# Fitting a minibinder to a *Leptolyngbya boryana* protein

The target is the uncharacterized 14.6 kDa protein in the sodA1 3' region of *Leptolyngbya boryana*: MQTLAQMDILVVDDDPDTRDLLRFMLEDEGAIVTVAPNAKEALSLLERELPKLLVSDVAMPEMDGFELIGRVRELPKGETLPAIALTAYAREEDRQAALRSGFNDYLTKPVDPLELIRLVQQYCLAFPPDA

The starting design is a minibinder of 89 residues: SEVTIRIEFTGDDPEQLRQAVEWILEIAEYLGLEVKVTVKGDEVKITIEGLSPFMATMIRAFVRIIARYLGLKVEVKIENGKVEIRVEE

Backbone model:
Amino acid sequence: MQTLAQMDILVVDDDPDTRDLLRFMLEDEGAIVTVAPNAKEALSLLERELPKLLVSDVAMPEMDGFELIGRVRELPKGETLPAIALTAYAREEDRQAALRSGFNDYLTKPVDPLELIRLVQQYCLAFPPDA
Amino acid sequence: SEVTIRIEFTGDDPEQLRQAVEWILEIAEYLGLEVKVTVKGDEVKITIEGLSPFMATMIRAFVRIIARYLGLKVEVKIENGKVEIRVEE
């Protein structure tokens, strides 16, 4: 059963294996997945059209995920874009930093496929695609 | 058709090898897959059968991610569970 049918999701991560994993899992649930290998490319895509959900790595070279989400929150309609952070650290300080920076939620790396699907469904089903 | 994935982790830290196995067992249990694990010194071999090619590709990506995270060397082989090779003579 495809629980994410017609949901546009942008995935940002500089690791090609993570991009492949997340794309495969989300597309298997019916999502339309766009991937970006870095924050600059992601921001370029976001400035043209917002997805239903952003999933972004935090630890990226040059522009990290904290800077990316800050820029996203300044975009038209970007203030309310659901965004999930991927963080390498489970420390409470790291979690709070992601939430204070503008993410709505987080997942620890390496990403548990079950937890990813559950969390993405939570945010996408709260805001279903246009009929 | 079904395929088999064979995973071999190598590393100096037994705790990291154990963690890799635990994560793979967790995803395999979620997917309802049977897993064979063989431990030999600084080497762990994992075999999972009965996968679709899509599941095997997903597991390979997951395995490479956790190996990199844990600082382990990894080799992954995906084999067709049914190989039909027509060899004339």

The site on the target combines helices and loops. Its hydrophobic residues include Leu21, Phe24, Met25, Pro110, Pro113, Leu114 and Ile117, accompanied by acidic ones such as Asp15, Asp17, Asp20, Glu27, Asp28, Glu29 and Asp112.

Nobody has measured binding here, so every structure and outcome is a computed prediction. Each mutant is made from the running best and compared with it, beginning with the starting design, which has no reliable placement on the target.

## Positions 61 and 55 on the binder's second helix

The predicted verdict on p.Ala61Tyr is reduced binding. A large aromatic side chain replaces a methyl group, but neither version is placed with confidence, so contacts cannot explain the loss. The binder keeps Ala61.

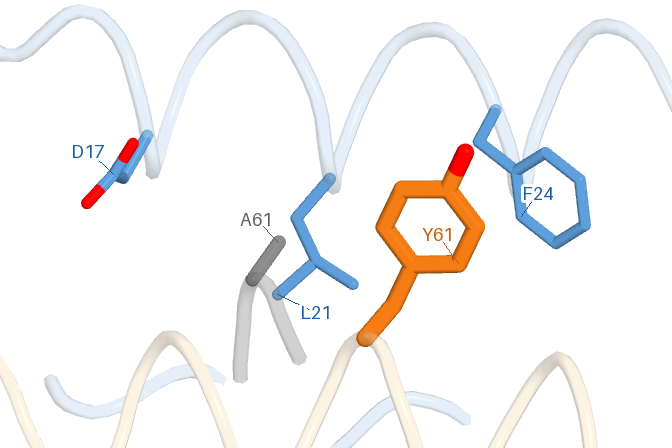
The p.Ala61Tyr edit, with the old side chain in gray, the new one in orange, and target Asp17, Leu21 and Phe24 in blue. The close-ups each come from a single predicted structure, whose polar contacts are dashed; the text goes by what most predictions agree on, which may be fewer bonds.

The p.Met55Phe variant is expected to keep roughly the affinity of the running best. The new ring rests against target Asp28, a charged residue that probably offers little to a hydrophobic partner. The edit is set aside.

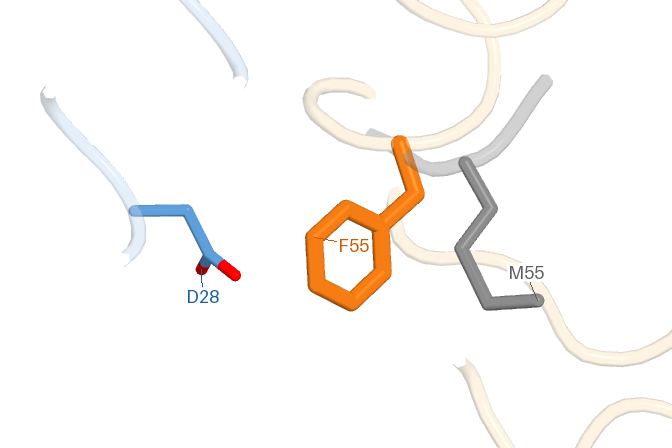
The p.Met55Phe edit beside target Asp28.

Following p.Met55Gln, the modelled complex is far more stable. Binder Gln55 makes no lasting contact with the target, so no direct interaction explains the gain from swapping a greasy side chain for a polar amide. This mutant becomes the running best.

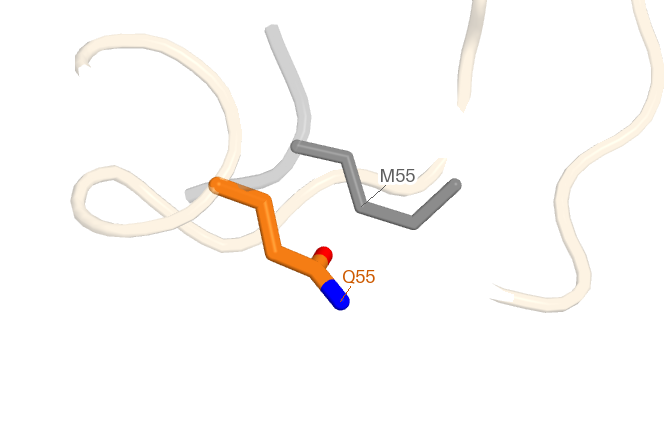
The p.Met55Gln edit, with no target residue near enough to draw.

## Both binder helices against the target

Relative to the running best, p.Glu26His seems to leave predicted complex formation about the same. Glu26, on the binder's first helix, touches target Leu114 but lies near the like charge of target Asp112. Histidine contacts both and hydrogen bonds to the aspartate. Relieving the repulsion is apparently not enough, and the edit is not kept.

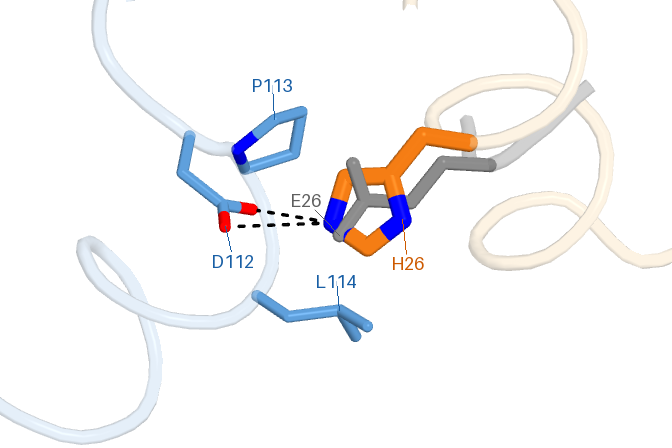
The p.Glu26His edit with target Asp112, Pro113 and Leu114.

The computed verdict on p.Ala61Gly is greatly reduced binding. Binder Ala61 nestles against target Asp17 and Leu21, whereas the glycine mutant cannot be placed reliably. Glycine removes the methyl group and tends to loosen helices. Together with the tyrosine result, this suggests a need for a small, helix-friendly side chain, and alanine stays.

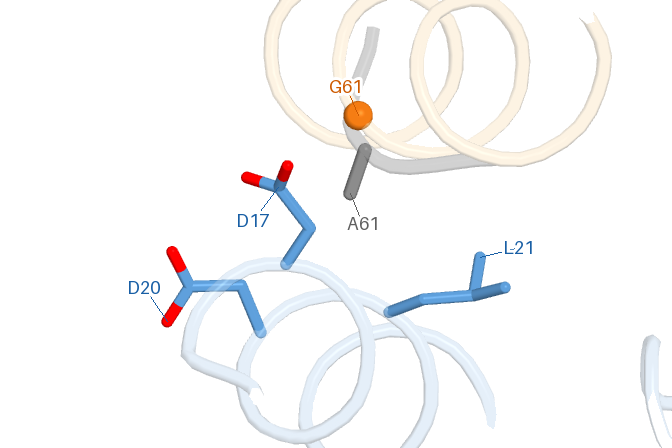
The p.Ala61Gly edit with target Asp17, Asp20 and Leu21.

The p.Tyr30Phe variant is predicted to lose a great deal of affinity. Tyr30, on the binder's first helix, lies against target Met25 and Leu114 and hydrogen bonds to target Glu29. With phenylalanine, the binder has no dependable position. Only the hydroxyl is removed, so its hydrogen bond probably helps anchor the helix. Tyrosine is retained.

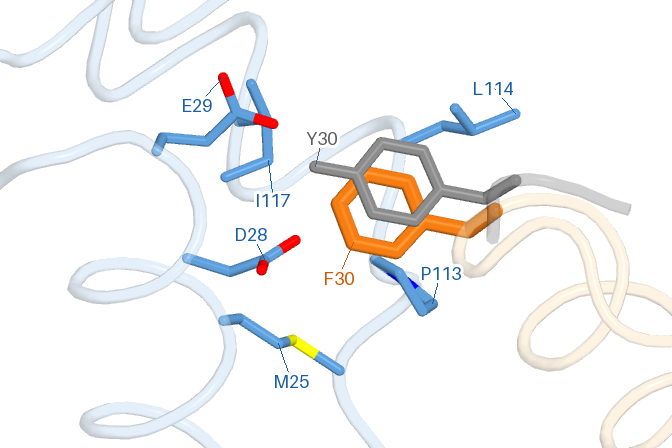
The p.Tyr30Phe edit among target residues including Met25, Glu29 and Leu114.

Following p.Thr57Phe, the computed complex is far less stable. Both the old and new side chains, on the binder's second helix, touch target Phe24. However, binder Phe54 loses its contact with that ring, and binder Tyr30 loses its hydrogen bond to target Glu29. New contacts appear farther along the second helix, suggesting that the added bulk shifts the binder. The edit is dropped.

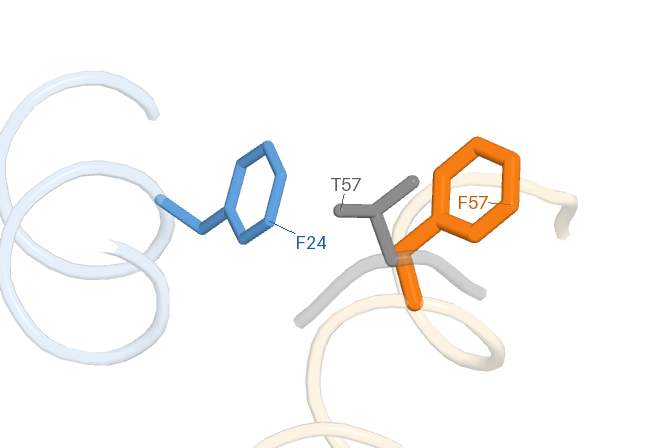
The p.Thr57Phe edit beside target Phe24.

Relative to the running best, p.Glu26Arg seems to favor complex formation in the prediction. Binder position 26 gives up its contact with target Leu114, but a salt bridge to target Asp112 replaces the repulsion. Binder Trp23 also reaches that aspartate, and binder Tyr30 meets target Pro113. Since histidine makes little difference, the full positive charge is the likely advantage. The edit is carried forward.

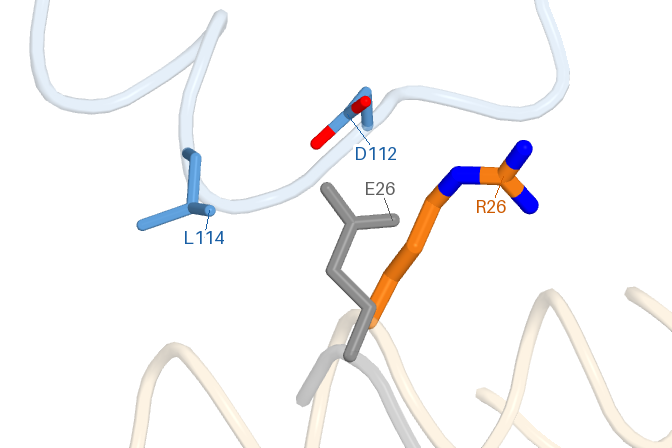
The p.Glu26Arg edit with target Asp112 and Leu114.

## Around target Phe24 and the Asp112 loop

The predicted verdict on p.Met58Ala is improved binding. Met58, on the binder's second helix, spreads across target Phe24, Met25 and Asp28, while alanine touches only Phe24. Binder Leu31 and Gln55 now reach that ring too, although binder Thr57 leaves it. A smaller side chain plausibly lets the ring settle among its neighbors. This mutant is the new running best.

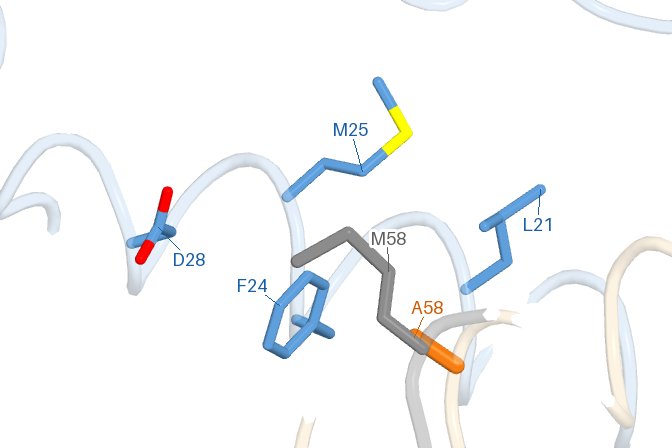
The p.Met58Ala edit with target Leu21, Phe24, Met25 and Asp28.

The variant combining p.Arg26Tyr and p.Tyr69Met is expected to lose affinity. Binder Tyr26 replaces the salt bridge to target Asp112 with a hydrogen bond and also lies against target Pro113 and Leu114. On the binder's second helix, Met69 touches target Pro110 as tyrosine does. Meanwhile, binder Tyr30 loses its hydrogen bond to target Glu29 and its contacts with target Pro113 and Ile117. The lost charge and the disturbed tyrosine may both matter, but the two edits cannot be separated. Neither is kept.

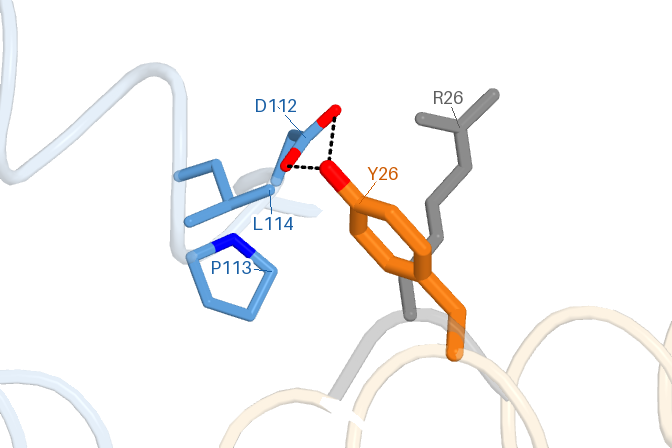
The p.Arg26Tyr edit with target Asp112, Pro113 and Leu114.

Following p.Phe54Arg, p.Thr57Lys and p.Phe62Trp together, the modelled complex is more stable. All three sit on the binder's second helix. Arg54 preserves the old contact with target Phe24 and adds a salt bridge to target Glu27. Lys57 just grazes target Asp20, where threonine has no consistent partner. Trp62 keeps phenylalanine's contacts with target Leu21 and Pro113 and extends to the target loop at Pro110, Val111 and Asp112.

Positive charge suits this acidic surface, and a larger ring can cover more of the loop, but no single edit can take the credit. All three enter the running best.

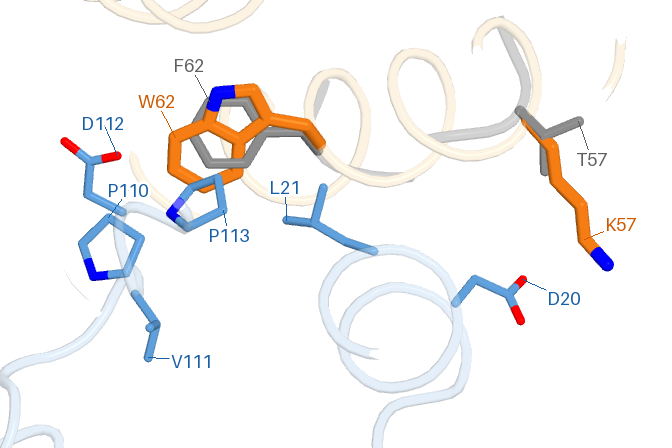
The p.Phe62Trp and p.Thr57Lys edits with target Asp20, Leu21 and Pro110 through Pro113.

Relative to the running best, p.Gln55Met with p.Lys57Arg seems to leave predicted complex formation essentially unaffected. Binder Met55 touches target Phe24 as glutamine does. Binder Arg57 turns the faint contact with target Asp20 into a salt bridge but also approaches target Arg23, so attraction and repulsion may cancel. Glutamine's earlier advantage may depend on its surroundings or be masked by the paired edit. The running best stands.

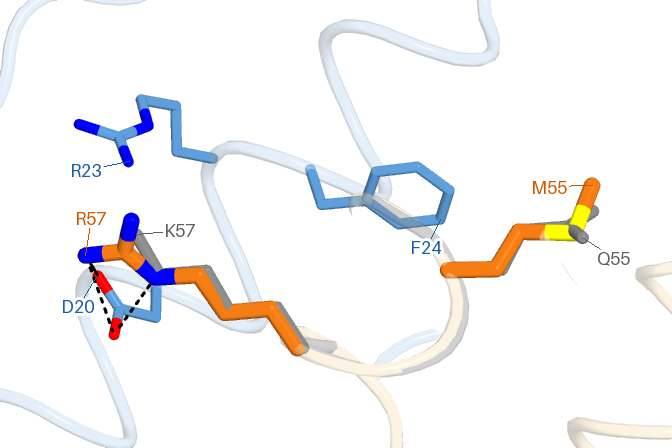
The p.Lys57Arg and p.Gln55Met edits with target Asp20, Arg23 and Phe24.

The computed verdict on p.Ala58Ile is reduced binding. Isoleucine keeps alanine's contact with target Phe24 and adds target Met25. On the binder's first helix, however, Ile27 loses target Met25, Arg26 loses target Leu114, and Tyr30 loses target Ile117. A new salt bridge from binder Arg54 to target Asp28 apparently does not compensate. As with methionine, bulk here seems to hinder the surrounding fit, so alanine stays.

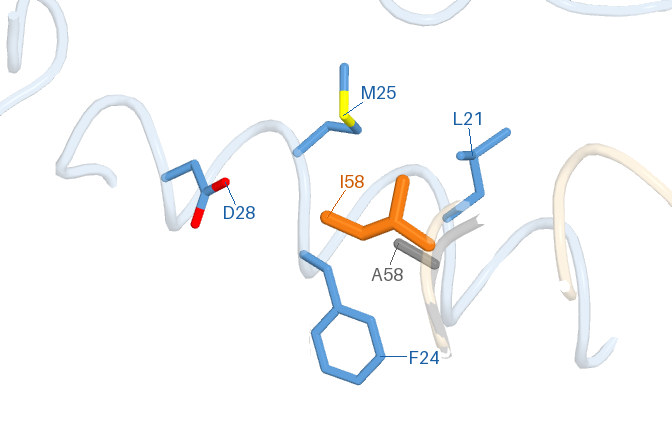
The p.Ala58Ile edit with target Leu21, Phe24, Met25 and Asp28.

The p.Arg26Trp variant is predicted to lose a little affinity. Tryptophan rests against target Asp112 but lacks arginine's salt bridge and its contact with target Leu114. The loss is slight, which suggests that the charge is helpful rather than essential, and a new hydrogen bond from binder Tyr30 to target Asp28 may soften it. The binder keeps Arg26.

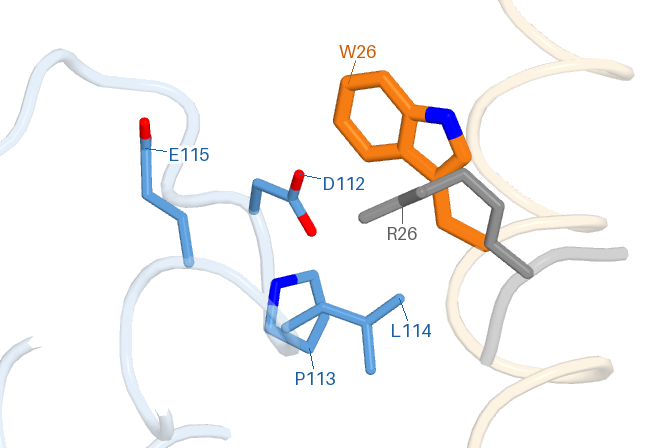
The p.Arg26Trp edit with target Asp112, Pro113, Leu114 and Glu115.

## The interface as a whole

The best design overall carries p.Glu26Arg, p.Phe54Arg, p.Met55Gln, p.Thr57Lys, p.Met58Ala and p.Phe62Trp. It is predicted to bind far better than the start, through a confidently modelled interface.

Its sequence is: SEVTIRIEFTGDDPEQLRQAVEWILRIAEYLGLEVKVTVKGDEVKITIEGLSPRQAKAIRAWVRIIARYLGLKVEVKIENGKVEIRVEE

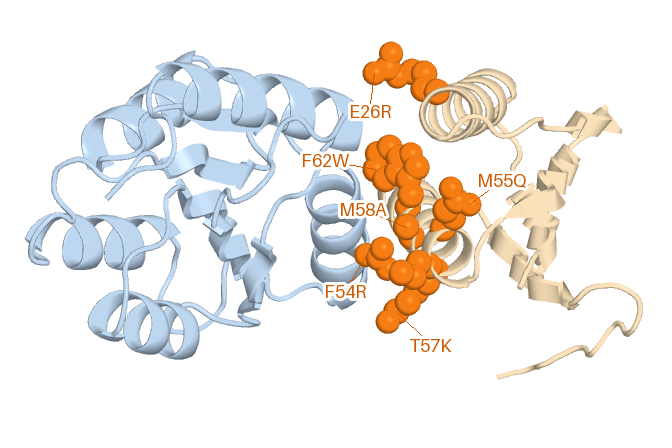
The whole final complex, with the target in pale blue, the binder in pale orange, and side chains that differ from the start as orange spheres.

On the binder's first helix, the predictions favor tyrosine at position 30, with its ring against target Met25, Leu114 and Ile117 and its hydroxyl bonded to target Glu29. They also favor arginine at position 26, opposite target Asp112.

On the binder's second helix, they favor alanine at position 58, against target Phe24, and at position 61, against target Asp17 and Leu21. Binder Arg54, Lys57 and Trp62 are favored as a set, offering positive charge to acidic neighbors and a broad ring to the target loop. Glutamine is a good choice at position 55, though the reason is unclear. Binder Arg64 and Arg68, never varied, form salt bridges with target Asp17, and the latter also pairs with target Asp15.

The predictions disfavor removing the hydroxyl at binder position 30, adding bulk at 58 or 61, or placing glycine at 61, phenylalanine at 57 or glutamate at 26. Overall, they favor a binder that leaves room for the target's hydrophobic side chains and meets the surrounding acidic residues with positive charges and a well-placed hydroxyl.